Reshaping a minibinder against an archaeal RNase H domain

The starting design is an 82-residue helical minibinder that lays two helices against its target, an RNase H type-1 domain-containing protein from Thermoproteaceae.

Target sequence: MALVRHCTLYFDGACEPVNPGGVGTYGFVIYEEDSVIHRQGGIACEPGPNCTNNVAEYTGLINGLRWILNHPKLGCDWLLVIGDSQLVIRHVLGRYRVRSERLKPLYDGVVEILRDLRSRVEVKFRWVRRELNEEADELTKEAYVKYMDEHPEAVEKFRNYFATEDQLKTLTSLGVKIYRYMGRFEAERLIKRLGG

Starting design: DLNALDVAFLEARNQVAKEQYEEQYSAMIDSLKDDIKNNPKVTKEDVEEKKEFYSENKSYLTKKQRAEVEKYIKALEKKAKQ

The binder's first helix runs from the target's loops around P20 and P49, past N54 and L87, to R95 and R99. Its second helix faces the target's Q86, R90, W127 and R129. All structures and binding effects here are computed, not measured, and may be mistaken. Each mutant is made from the best design so far, called the incumbent, and compared with it. Substitutions always refer to the binder.

The first mutant, L5F, replaces a loop leucine with no steady target contact. It is predicted to bind about as tightly as the incumbent. Phenylalanine finds no lasting partner either, which probably explains the tie.

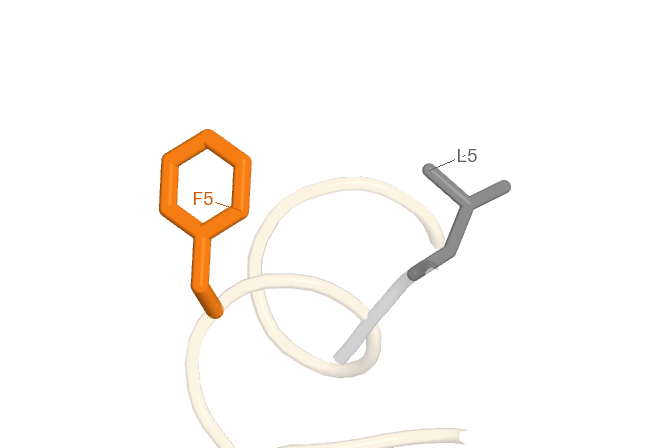
L5F, with the old binder overlaid on the new pose and no target residue near enough to draw; close-ups show old side chains in gray, new ones in orange and target residues in blue. Each close-up shows one of several predicted models, with close polar atoms joined by dashes; the text counts only contacts that most of the models share.

In L2W+V16N+Q24T+S26W, the binder's L2 has no steady contact, V16 rests on the target's P20, N50 and R102, Q24 meets L87, and S26 grazes R99. Predicted binding drops sharply. No reliable pose emerges. Putting polar asparagine against a proline ring may be costly, but the four effects cannot be separated.

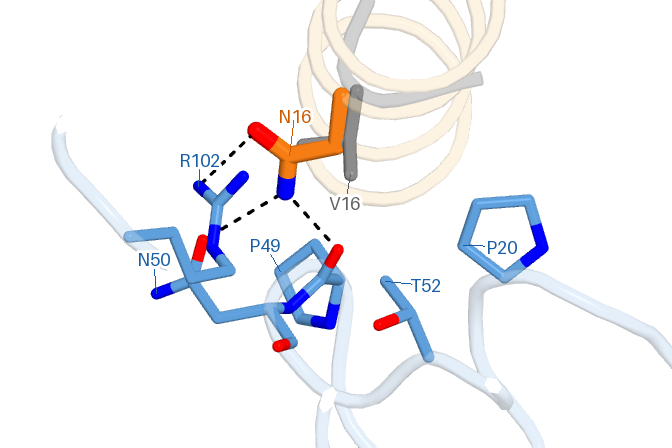
V16N among the target's P20, P49, N50, T52 and R102.

F9H+E23D+E52L+F53Y alters both helices. The binder's F9 lies on the target's G21, G48, P49 and K157, while E23 touches L87 and hydrogen-bonds to H91 and the backbone of R99 and S100. E52 pairs with the target's R129 and R193, and F53 meets Q86. Computed affinity decreases greatly, and the placement becomes uncertain. Aspartate may be too short for glutamate's hydrogen bonds, though any of the substitutions could contribute.

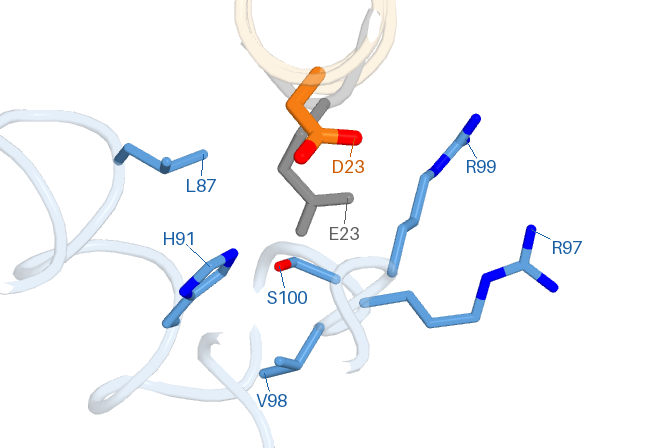
E23D near the target's L87, H91, R99 and S100.

L5Y returns to the unengaged loop leucine. This mutant is expected to equal the incumbent in binding. Tyrosine also makes no steady contact, so its ring and hydroxyl apparently have little to work with.

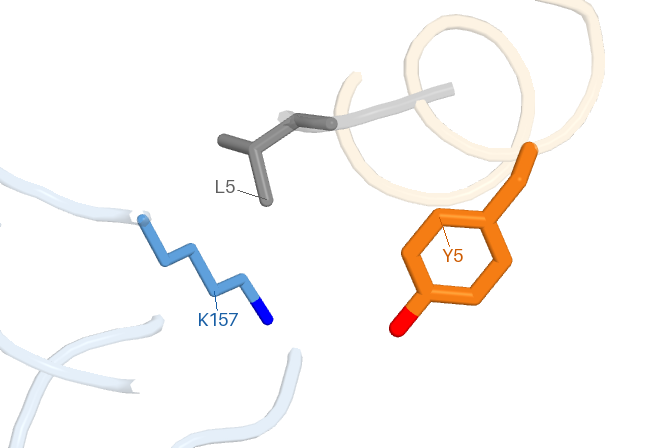
L5Y and the target's K157, with the old binder overlaid on the new pose.

A17Y enlarges an alanine that sits against the target's P20. The predicted verdict is much reduced binding. The complex has no dependable model, but a space that suits a methyl group plausibly cannot hold a phenol ring.

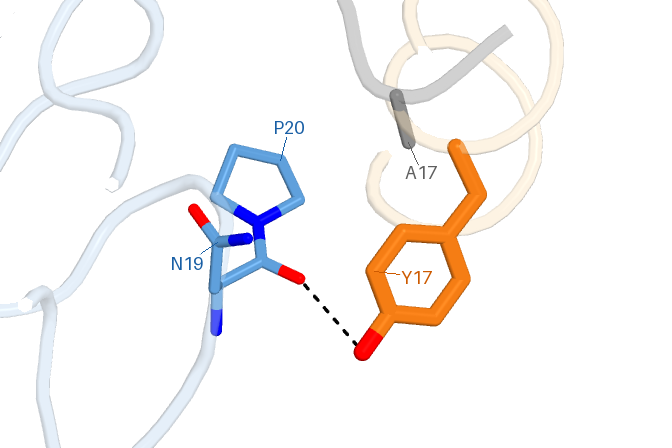
A17Y beside the target's N19 and P20.

E49D shortens a glutamate that pairs with the target's R90, leans on W127 and hydrogen-bonds through its backbone to Q86. The calculations indicate a neutral effect on complex formation. Aspartate keeps the latter two contacts and gives up the salt bridge, which therefore seems dispensable.

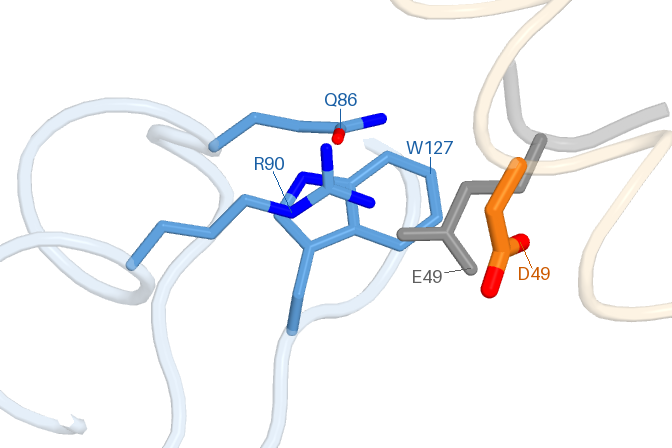
E49D with the target's Q86, R90 and W127.

Q24W replaces the glutamine resting on the target's L87. The mutant is predicted to bind far less tightly than the incumbent, with no trustworthy pose. Tryptophan's broad double ring may not fit between that leucine and the target's nearby asparagines.

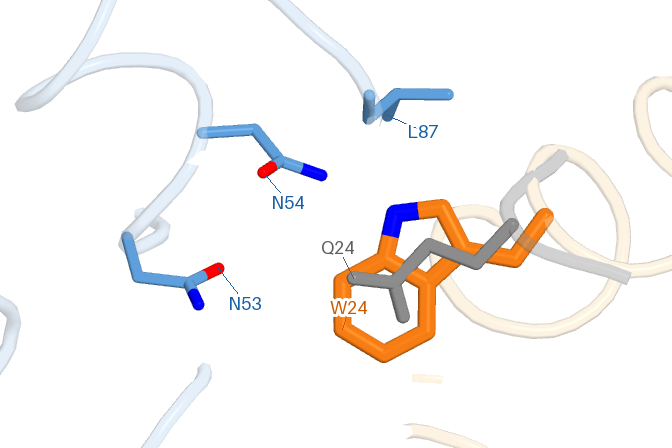
Q24W near the target's N53, N54 and L87.

E52D shortens the glutamate that bridges to the target's R129 and R193 while lying near its like-charged E131. Predicted binding stays put. Aspartate only brushes W127 and R129, suggesting that the lost attractions and repulsion add up to little.

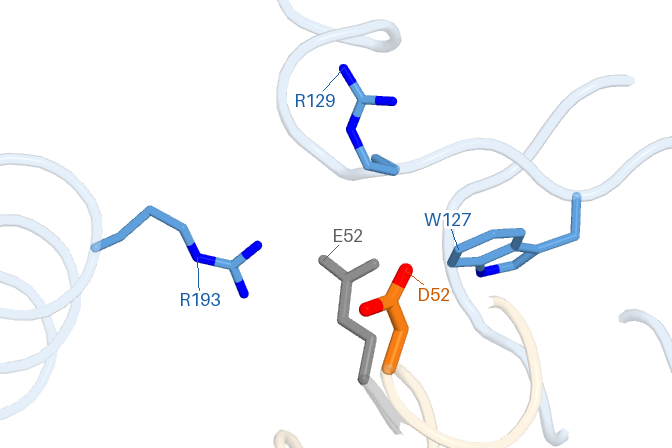
E52D facing the target's W127, R129 and R193.

E19L removes the charge that pairs with the target's R102. Modelled affinity decreases, and the pose is unresolved. Leucine cannot form a salt bridge, so this ion pair probably does useful work.

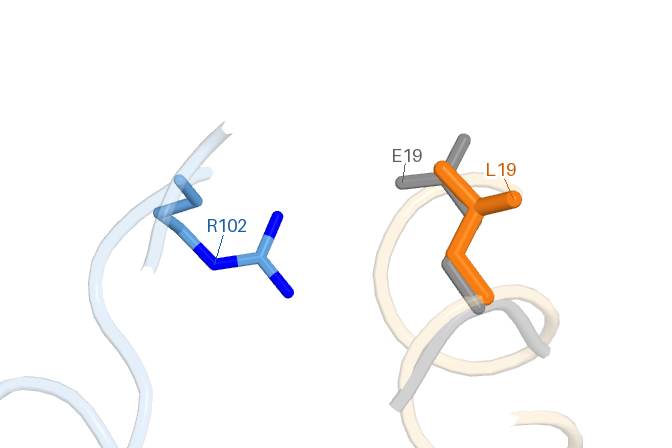
E19L opposite the target's R102.

In L10N+A12G+E23A+D34N, the binder's L10 skims the target's Y161, A12 touches P49, E23 holds H91 and the R99 and S100 backbone, and D34 pairs with R95. The mutant is expected to fall short of the incumbent. It has no convincing placement, and the loss of two acids and some packing leaves several possible causes.

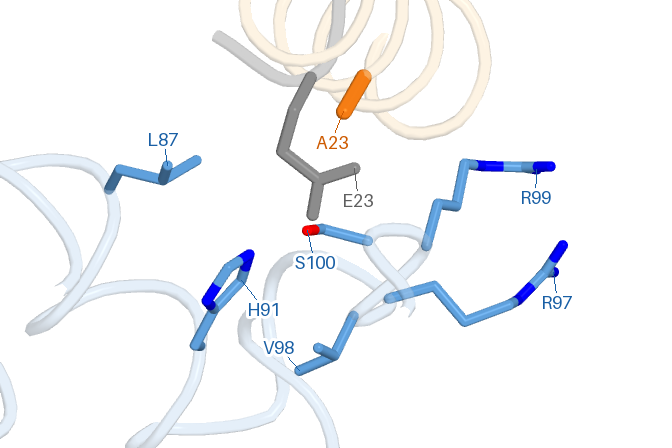
E23A near the target's L87, H91, R99 and S100.

E52Y exchanges the glutamate paired with the target's R129 and R193 for an aromatic residue. The computed verdict is improved binding. Tyrosine packs against W127 and R129, and a ring spread over tryptophan and arginine likely offers more than either acid does. This mutant becomes the incumbent.

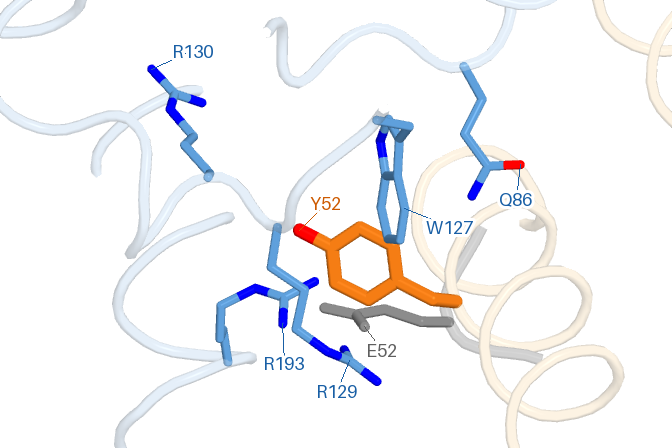
E52Y among the target's Q86, W127, R129, R130 and R193.

N3G+A4G+R13V+Q24Y changes two loop residues without steady contacts and two in the first helix. The binder's R13 covers the target's P20 and P49 and hydrogen-bonds to the backbone of N19 and P20, while Q24 now only grazes N54 and L87. The calculations indicate that the combination favors complex formation, and all four substitutions are carried forward.

The binder's G4 makes a backbone hydrogen bond with the target's K157, and L5 settles onto F158 and Y161, perhaps because glycines let the loop bend. V13 retains the proline packing without arginine's hydrogen bonds. Y24 lies on the target's L87 and hydrogen-bonds to N54, so this site accepts a ring, although tryptophan fared badly. No single substitution can be given the credit.

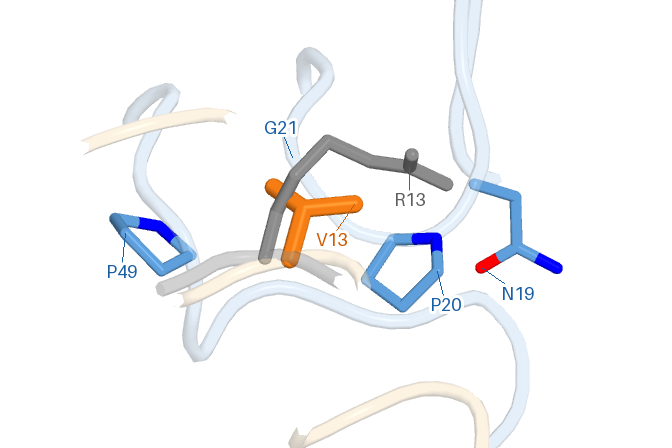
R13V against the target's N19, P20, G21 and P49.

L5F is tried again, with the leucine now nestled against the target's K157, F158 and Y161. The mutant is predicted to bind less tightly than the incumbent. Phenylalanine reaches the same partners, but the binder's F9 loses its contacts with G21 and K157. A ring that was harmless on a free loop may disturb its neighbors once the loop docks.

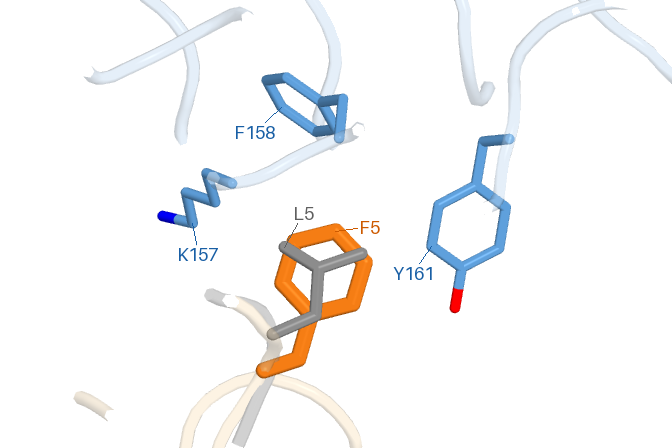
L5F with the target's K157, F158 and Y161.

A12G removes the methyl group touching the target's P49. Predicted binding goes down. Glycine scarcely reaches the proline, and the binder's Q20 loses its hydrogen bond to T52. Poorer packing and glycine's tendency to loosen helices are both plausible reasons.

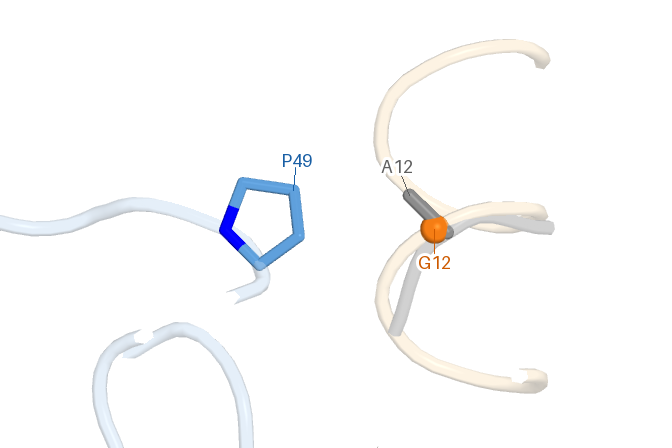
A12G beside the target's P49.

E23N replaces the glutamate hydrogen-bonded to the target's H91 and the backbone of R99 and S100. Computed affinity decreases steeply. Asparagine makes only glancing contact with L87, R99 and S100. The site seems to need glutamate's reach and probably its charge, consistent with the earlier mutants carrying aspartate or alanine here.

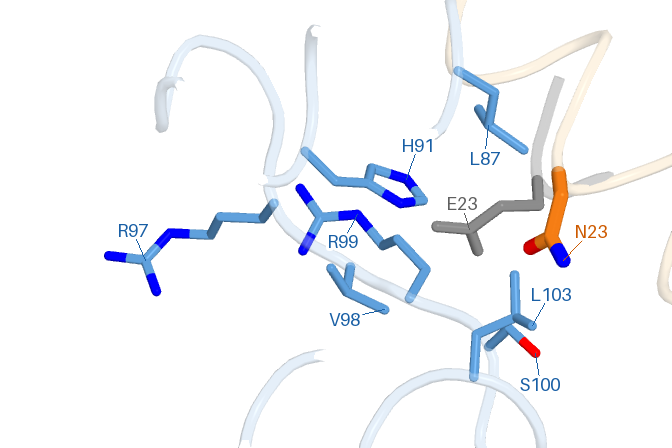
E23N near the target's L87, H91, R99, S100 and L103.

E49D is revisited in the present incumbent, where the glutamate only just meets the target's R90. The mutant is expected to match the incumbent. Aspartate forms salt bridges with R90 and R95, but the binder's S31 loses its hydrogen bond to R90 and other contacts shuffle, so gains and losses may cancel.

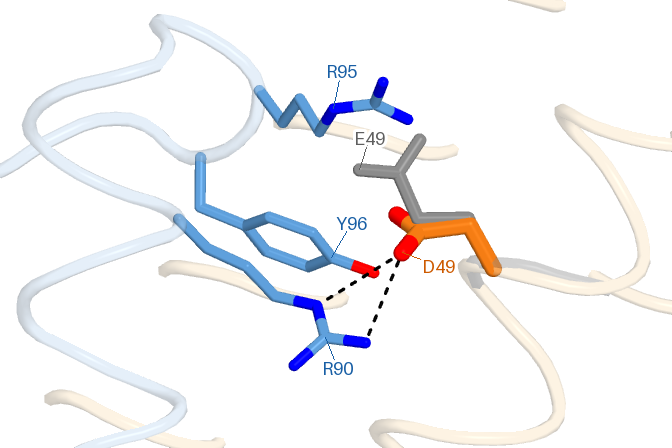
E49D with the target's R90, R95 and Y96, the old binder overlaid on the new pose.

K50D reverses the charge of a lysine lying close to the target's positive R90. The predicted verdict is stronger binding. Aspartate forms a salt bridge with R90, and the binder's D35 gains one with R95. Turning repulsion into attraction is the likely cause, and the mutant becomes the incumbent.

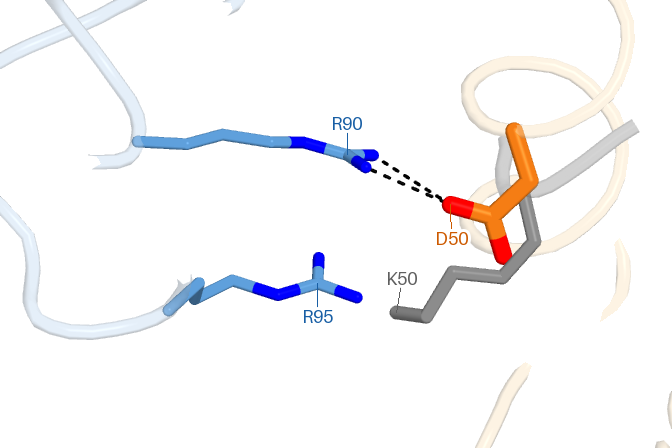
K50D near the target's R90 and R95.

In D1S+S26D+A27Y+Y52F, the binder's D1 pairs with the target's R159, S26 touches R99, A27 meets Y96, and Y52 covers W127 and R129. The calculations indicate that the combination disfavors complex formation. S1 gives up the salt bridge, while D26 and F52 keep their predecessors' packing. Y27 reaches the target's L87, Y96, R99 and H91, but the binder's E23 loses its bonds to the R99 and S100 backbone. The new ring may displace that glutamate, although its effect is not isolated.

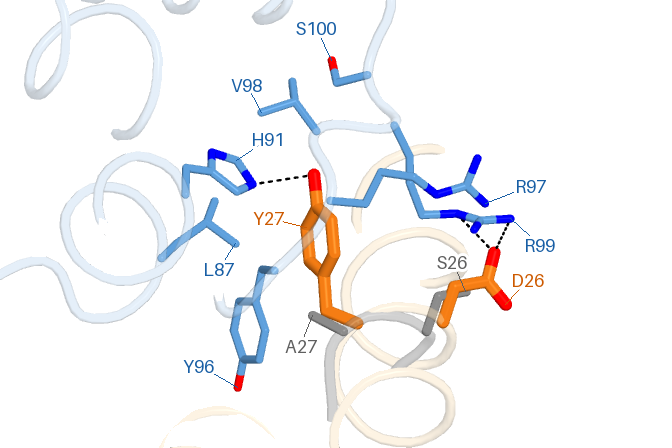
A27Y and S26D near the target's L87, H91, Y96, R99 and S100.

The best design overall is therefore N3G+A4G+R13V+Q24Y+K50D+E52Y. It has a confidently modelled interface and is predicted to bind far better than the starting design.

Final design: DLGGLDVAFLEAVNQVAKEQYEEYYSAMIDSLKDDIKNNPKVTKEDVEEDKYFYSENKSYLTKKQRAEVEKYIKALEKKAKQ

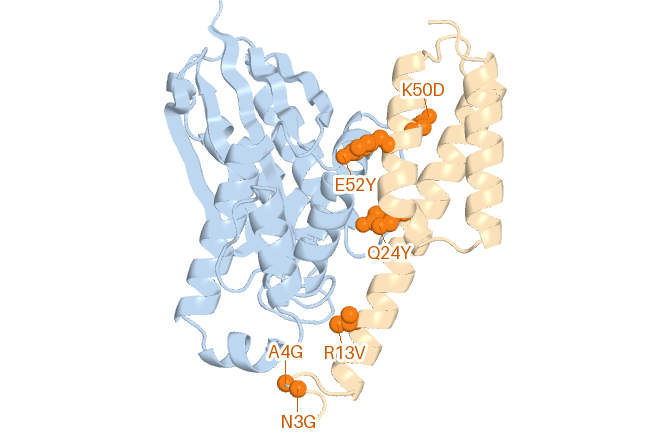
The final complex, with the target in pale blue, the binder in pale orange and side chains that differ from the start as orange spheres.

Against this target, the predictions favor close nonpolar packing around its P20 and P49, supplied by the binder's F9, A12, V13, V16 and A17. Alanine suits positions 12 and 17, where glycine and tyrosine, respectively, do worse. The binder's E23 appears to be a central anchor to the target's R99 and S100 backbone, and is best neither shortened nor crowded. Acids are favored at positions 19 and 50, opposite the target's R102 and R90, while position 49 accepts either acid. Position 52 prefers tyrosine against the target's W127 and R129.

As a group, the predictions also favor glycines at binder positions 3 and 4, valine at 13 and tyrosine at 24, with leucine kept at 5 once the loop docks. They argue against phenylalanine in that docked position, tryptophan at 24, and a positive charge facing the target's R90.